User: A leucine on a helix of the target, a DUF4065 domain-containing protein from Bacteroidota, lies amid a cluster of hydrophobic side chains from this minibinder. How do the two chains fit together?
Target: MLSASQVAEYLLGLSRPEVGDTISNLKLQKLLYYCQGLHLAMYGKPLFSEQIFAWNYGPVVAEVYSQYKHFGAKGIDVPDEINTSVFNDEQEELMNDVYELFGQFSALKLMEMTHEESPWRTTAQNSEITHDKMVDYFKTLLNTVDE
Starting binder: MEEESAKKQREYFRELVEAFRKFNEVLQRALEDDGEDFESRFSRLFKFAQKFGSFGSPPQKKLFLRFLDDYSDLSEGFDFSFIKDFLKESIDEQ

Modelled complex:
């Protein structure tokens, strides 16, 4: 079982601050949420062990939020070294795909998106967003309309 | 047997990612192509949006709308309103 901090470091390693592609703490939390929800929908088990909570600004992994709080609203520095040996190919493929699909949106846009999605919308403020709610929503994102 | 279900879900996600990658490529060509008029560029974008609107789930269509909103802010003078309205109507039928 991975930690959310390990996933966060991988995601930060995908950013390219030199060309304006940065990840703020708020954006990182949304990307973690999408990684976890899609992993649950695809594989039936979590990607990382930490809980996700429905905060006012959207889904948050409190441990990672605290880890990067000192950056404020600024882009988080890319880690010097990222240990990718802890990930298998399926995990890396998932994280890369989540970044490609959702990483194009600003932190504010991602927050707005999560506010409209059932997992956050149906969870009481400051309560855990359950795995079942994430599975239910993300399976609908993965499925096409019947052809 | 559980591996087959996970493999199928992974394939669905990869198809979604690839569809958005292909759309982004079509959009970039339409915005950068000096040799074609507005109607030709709009027609290609609209045909792609029609296909996605016909087969996408409501969450996929909403994701596509959000993608278009970002490009509306970046593409000076290019109006995506008709494509966005088409997708919104398609979602409302759900």
């Amino acid at each position: 079982m991975l930690s959310a901090s390990q996933v966060a470091e991988y995601l930060l390693g995908l950013s390219r601050p030199e060309v304006g592609d940065t990840i703020s703490n708020l954006k990182l939390q949304k990307l973690l949420y999408y990684c976890q929800g899609l992993h649950l929908a695809m594989y039936g088990k979590p990607l990382f062990s930490e809980q996700i909570f429905a905060w006012n600004y959207g889904p948050v992994v409190a441990e990672v939020y605290s880890q990067y709080k000192h950056f404020g609203a600024k882009g988080i520095d890319v880690p010097d070294e990222i240990n990718t040996s802890v990930f298998n190919d399926e995990q890396e493929e998932l994280m890369n795909d989540v970044y490609e699909l959702f990483g194009q949106f600003s932190a504010l846009k991602l927050m707005e998106m999560t506010h409209e999605e059932s997992p956050w919308r149906t969870t009481a403020q400051n309560s855990e967003i359950t795995h079942d709610k994430m599975v239910d929503y993300f399976k609908t994102l993965l499925n096409t309309v019947d052809e | 047997m559980e591996e087959e279900s996970a493999k199928k879900q992974r394939e669905y996600f990869r198809e979604l990612v690839e569809a958005f990658r292909k759309f982004n490529e079509v959009l970039q060509r339409a915005l950068e192509d000096d040799g074609e008029d507005f109607e030709s560029r709009f027609s290609r974008l609209f045909k792609f949006a029609q296909k996605f609107g016909s087969f996408g789930s409501p969450p996929q269509k909403k994701l596509f709308l959000r993608f278009l909103d970002d490009y509306s802010d970046l593409s000076e003078g290019f109006d995506f309103s008709f494509i966005k309205d088409f997708l919104k109507e398609s979602i409302d039928e759900q």

Reply: Every structure and outcome here comes from prediction, with no experiment behind it. That leucine is target L101, touched by F13, L16, V17 and F20 from the binder's first helix and L63 from its third. Binder arginines pair with nearby acidic residues, while binder S57 and Q60 hydrogen-bond to the target's backbone near its C-terminus.

User: Each trial changes the baseline, the best binder so far. What do Y12R and P59N together do to affinity?

Reply: They raise predicted affinity, and both are kept. In the first helix, Y12 rests on target L142, whereas R12 hydrogen-bonds to target N143 and forms a salt bridge with E147. In the third, N59 gives up proline's contact with target Y137, stays against L141 and hydrogen-bonds to T140. Polar groups seem to suit this edge, though neither change is tested alone.

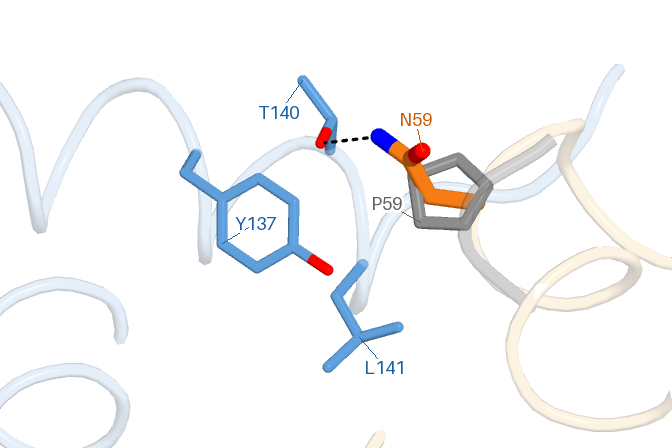
P59N beside target Y137, T140 and L141, with the old side chain gray, the new one orange and target residues blue. These views use one predicted model apiece and draw its polar contacts as dashes; the text counts only contacts that most of the models share.

User: Does the F13E, F55K variant bind less or more avidly than the baseline?

Reply: Far less avidly, the prediction says, with no reliable bound arrangement. F13 sits among hydrophobic target residues including L38, M42, V98 and L101, while F55, in the second helix, only grazes target T144 and V145. Burying a charge at 13 is the likelier problem, though the lysine may contribute.

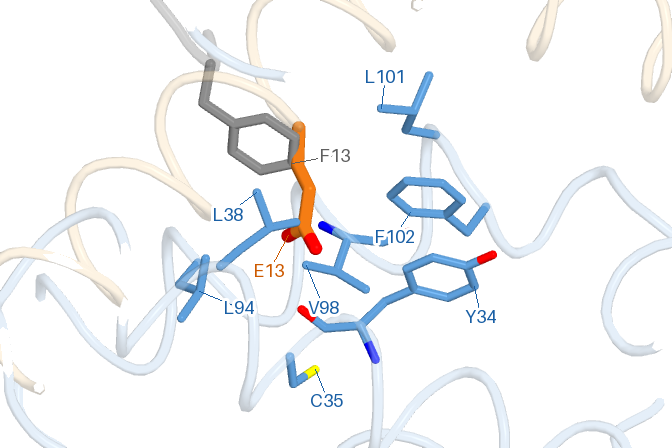
F13E laid onto the earlier design's pose, among target L38, L94, V98, L101 and F102.

User: How would you classify the effect of L16Q with L63I on binding?

Reply: Predicted binding is greatly decreased, and the binder cannot be placed with confidence. Both leucines touch target L101, and L63 also meets F102 and F105. Glutamine brings a polar amide to this greasy surface and isoleucine branches closer to the backbone; either could be responsible.

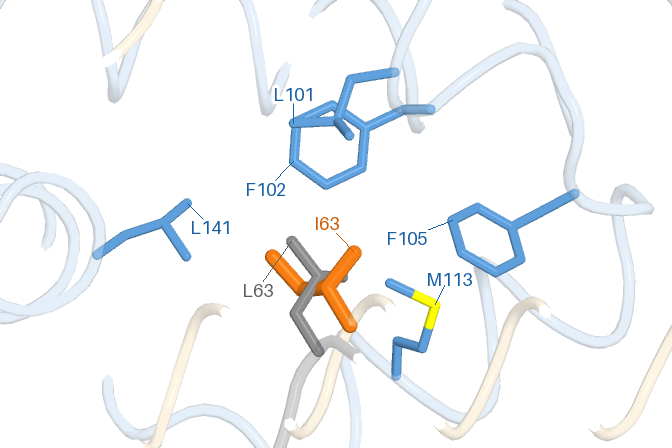
L63I with target L101, F102, F105, M113 and L141.

User: Is the variant with A6E, R10E and L16A better, worse or tied?

Reply: Much worse in predicted binding, with no dependable complex. In the baseline's first helix, A6 touches target Y43, R10 pairs with target E90, and L16 covers target L101. The new glutamates may be repelled by this acidic stretch, and alanine offers less hydrophobic cover. L16 is replaced in both this trial and the previous one, which is suggestive without being proof.

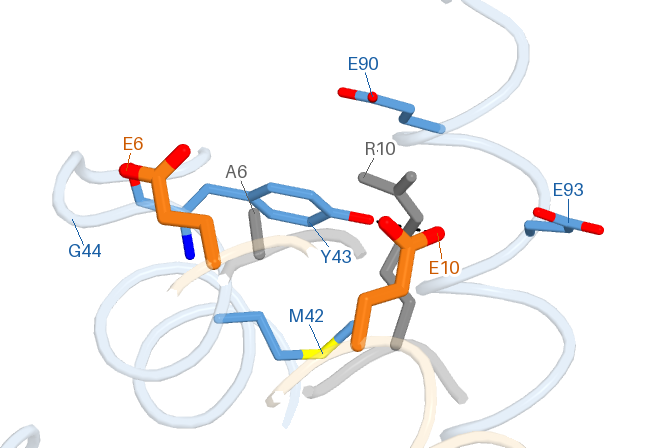
R10E and A6E near target M42, Y43, E90 and E93.

User: Do F55L and Q60N disrupt association with the target?

Reply: Yes, predicted association is severely disrupted, and the docking is uncertain. F55 makes only glancing contact, but Q60, in the third helix, lies against target L141 and hydrogen-bonds to its backbone. Asparagine is one carbon shorter and may not reach, although this trial cannot separate the two changes.

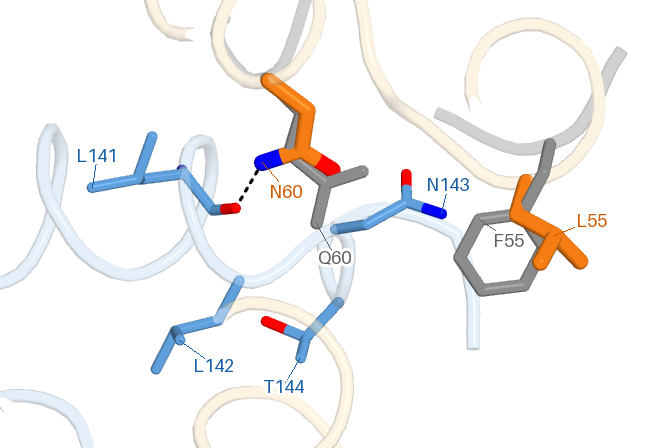
Q60N and F55L beside target L141, L142, N143 and T144.

User: What's the binding verdict on L74R?

Reply: Favorable: predicted binding is stronger, and R74 joins the baseline. L74, in the third helix, has no consistent target contact, and arginine only brushes target Q104. However, binder D70, a turn away, gains hydrogen bonds to target S106 and contact with K109. The benefit may be indirect, through how this part of the helix settles.

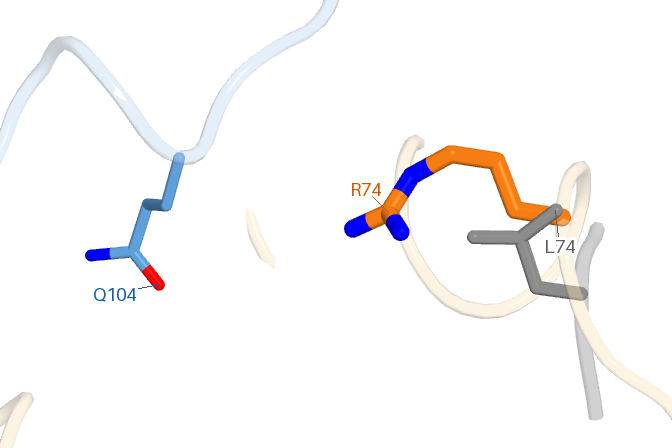
L74R near target Q104.

User: What happens to affinity with R14K, G56A and R66A?

Reply: Computed affinity rises, and all three carry forward. In the first helix, K14 keeps the salt bridge to target E93, though the one to D97 drops out in this model. In the third, A66 still touches target M113 but loses arginine's bridges to E116 and E117, so those appear dispensable. A56, in a loop, grazes target V145, and binder R74 gains a hydrogen bond to the backbone of target Q104. Alanine may stiffen the loop, but the contacts do not clearly explain the gain.

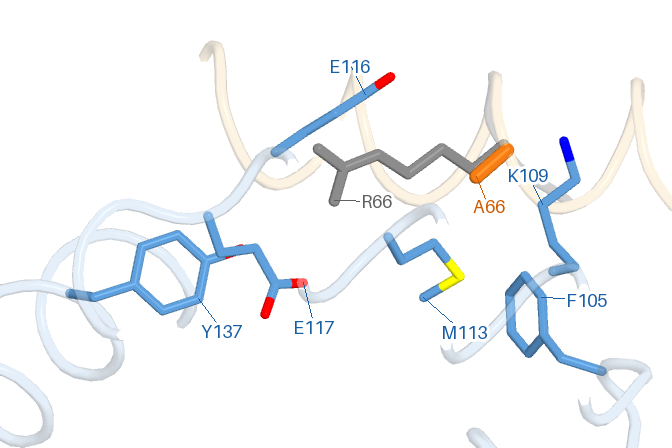
R66A with target K109, M113, E116 and E117.

User: With L63V and F67Y, does the binder hold on less or more avidly?

Reply: More avidly in the model, making this the new baseline. Position 63 trades contacts with target F102, F105 and L141 for M113. A turn along, Y67 keeps the ring against target Q104 and F105 and adds a hydrogen bond to Q104. Binder F20 now reaches F105, while binder D70 leaves it and R74 loses its new hydrogen bond. Tyrosine plausibly suits a spot that is part aromatic and part polar, but the pair shares the credit.

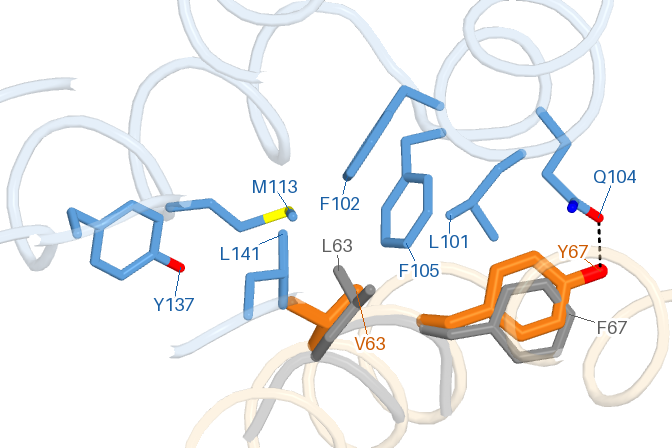
L63V and F67Y with target F102, Q104, F105, M113 and L141.

User: Is binding increased, decreased or unchanged by V63W?

Reply: Sharply decreased, as predicted from the structure. Valine touches just target M113, whereas tryptophan also reaches Y34, L101, F102, F138 and L141 and hydrogen-bonds to E117 and Y137. Meanwhile, binder R12 leaves target L142, binder K14 loses a bridge to target D97 seen in the current baseline, and binder S57 shifts a backbone bond from target T140 to L141. The bulky ring probably unsettles the wider fit despite its extra contacts.

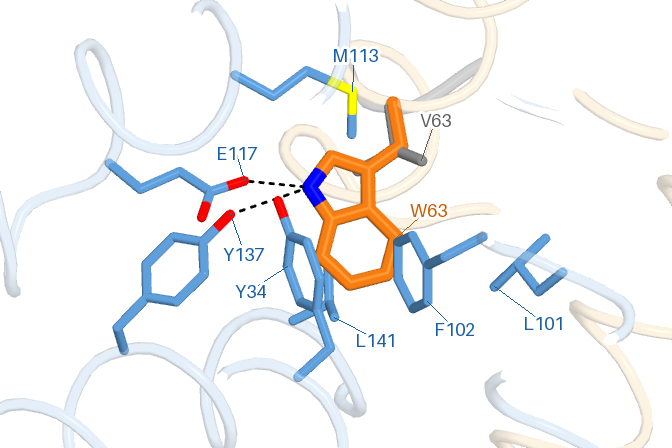
V63W among target Y34, L101, F102, M113, E117 and Y137.

User: Which tag fits R10A with Y67R: better, worse or tie?

Reply: Worse, by a wide predicted margin. A10 loses the salt bridge that R10 now makes with target E93 and only skims M42 and Y43. R67 still hydrogen-bonds to target Q104 and touches F105, but has no ring. Binder F13, V17 and V63 lose contact with target F102, L101 and M113, respectively, suggesting a loosened core that either change could cause.

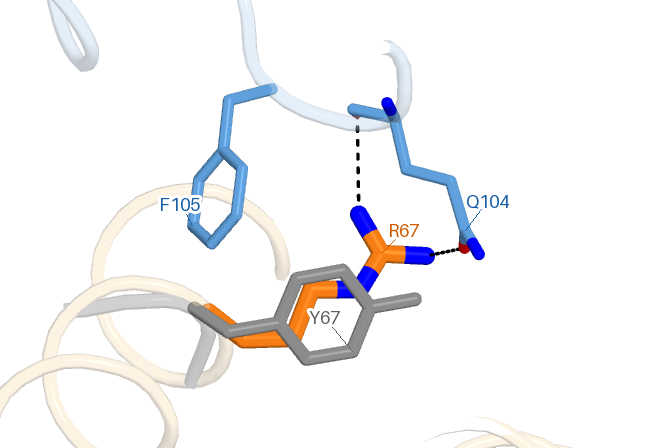
Y67R beside target Q104 and F105.

User: Is association disrupted by N24H and S54G?

Reply: Yes, modelled association suffers heavily. N24, in the first helix, hydrogen-bonds to target Q104, which histidine hardly touches. Position 54 grazes target V145 either way, but glycine may weaken the second helix. The lost bond is the visible difference, and it may not account for so large a drop.

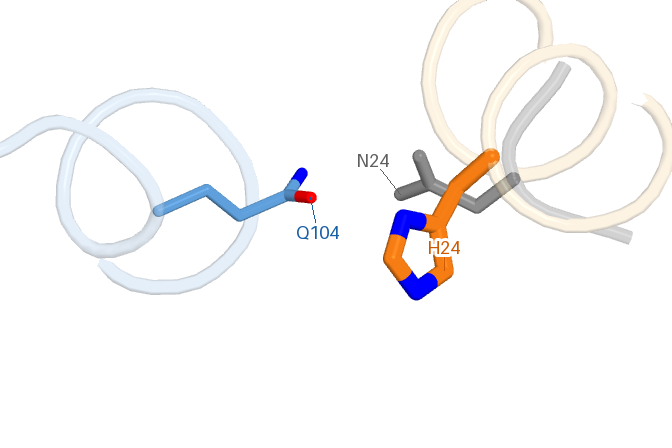
N24H next to target Q104.

User: And the verdict on L31A with Q60M?

Reply: Unfavorable: much weaker binding is expected. M60 still lies against target L141 but cannot make glutamine's hydrogen bonds to the backbone of L141 and N143. Binder S57 and R12 pick up bonds nearby, yet binder A6, F13 and L16 lose packing contacts. Position 31 has no lasting target contact, though shrinking it could disturb the binder's fold. Both Q60 replacements accompany large losses, but neither is tested alone.

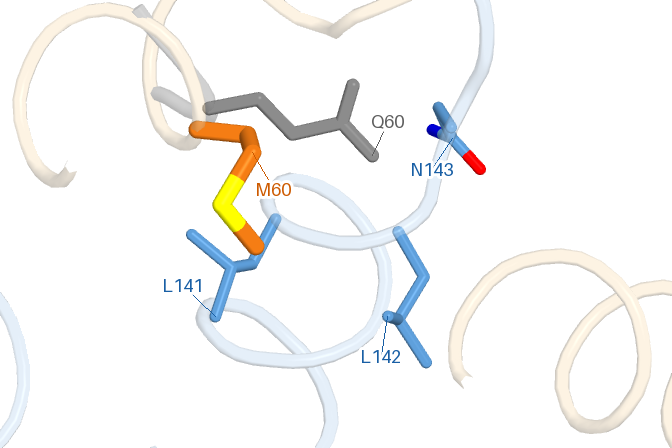
Q60M with target L141, L142 and N143.

User: What does F55Y do to affinity?

Reply: It leaves predicted affinity about the same, so the baseline stands. Both residues hydrogen-bond to target V145 from backbone to backbone, which needs no particular ring, and the added hydroxyl finds no target partner.

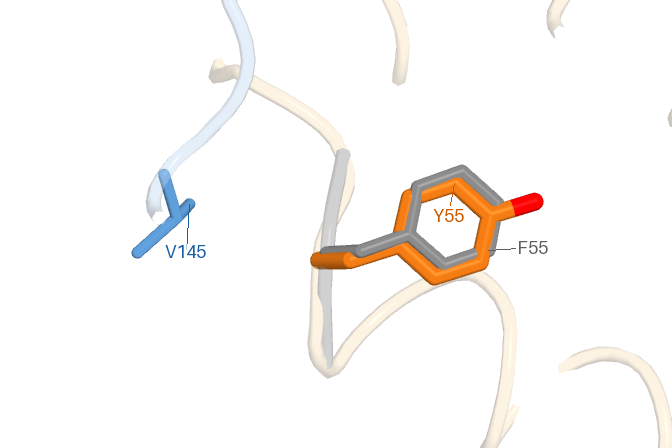
F55Y beside target V145.

User: Does F55L alone bind less or more avidly than the baseline?

Reply: About equally avidly by prediction, and it is not adopted. L55 no longer holds the backbone bond to target V145, and binder K14 loses its bridge to target D97, at little apparent cost. This points to Q60N as the trouble in the earlier pairing, although the baseline has changed since.

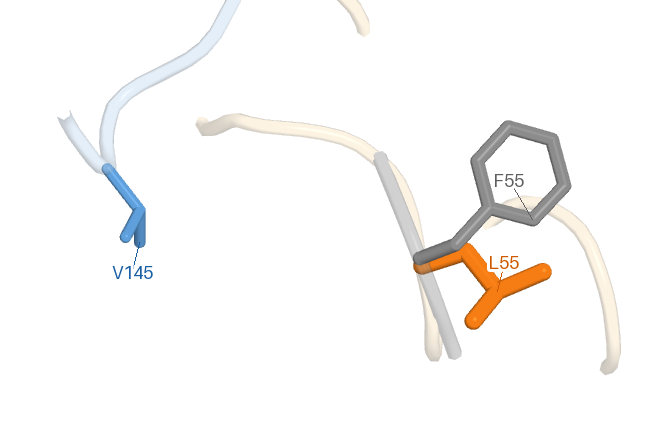
F55L beside target V145.

User: How would you classify binding after A6T and Y67P?

Reply: Greatly decreased in the prediction. T6 touches target Y43 as alanine does. P67 keeps contact with target F105 but loses both the packing and the hydrogen bond to Q104, and proline tends to distort a helix. Binder F13, V17 and V63 shed the same contacts as in the Y67R trial, making position 67 the likelier cause.

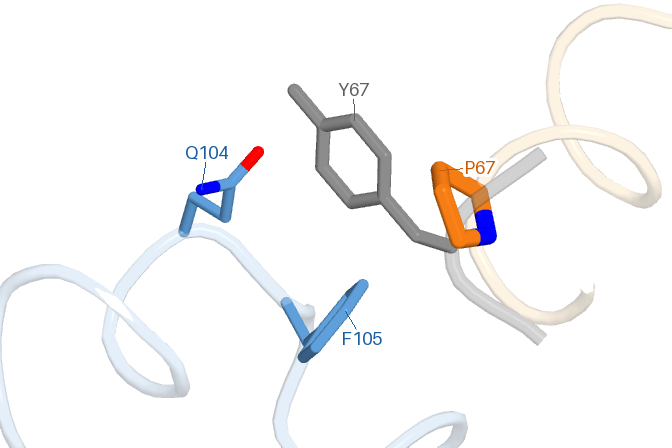
Y67P with target Q104 and F105.

User: Which design is best overall?

Reply: The one from the L63V and F67Y trial, which also carries Y12R, R14K, G56A, P59N, R66A and L74R. Its interface is modelled with confidence, and its predicted binding is far better than the starting design's.
Final binder: MEEESAKKQRERFKELVEAFRKFNEVLQRALEDDGEDFESRFSRLFKFAQKFGSFASPNQKKVFLAYLDDYSDRSEGFDFSFIKDFLKESIDEQ

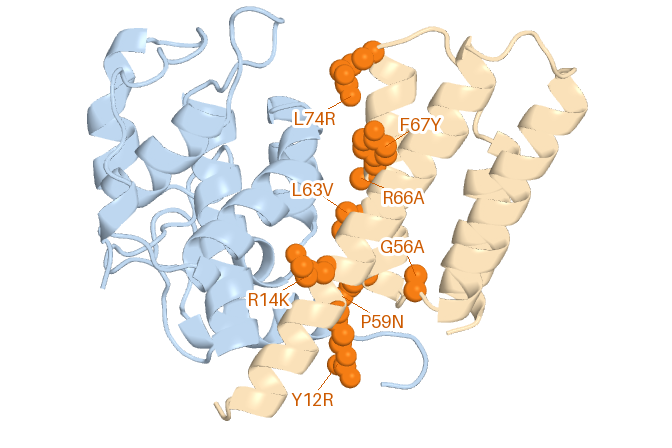
The final complex, with the target pale blue, the binder pale orange and side chains that differ from the start as orange spheres.

User: So what does this target want from a binder?

Reply: The predictions favor a hydrophobic center, with binder F13 among target L38, M42, V98 and F102, and binder L16, V17 and F20 over target L101. They favor a modest aliphatic side chain at binder 63, and tyrosine at 67 against target Q104 and F105.

Around that center, they favor positive charges at binder 10, 12 and 14, facing target E93, E147 and D97, and arginine at 74. Hydrogen bonds complete the rim: binder N24 to target Q104, S57, N59 and Q60 to the target's T140 to N143 stretch, and D70 to target S106. Binder 55 tolerates tyrosine or leucine, and 66 can be small.

The clearest thing to avoid is tryptophan's bulk at 63. With less certainty, since these changes come in combinations, the predictions also disfavor charge at 13, small or polar residues at 16, loss of the positive charge at 10, replacement of N24 or Q60, and arginine or proline at 67.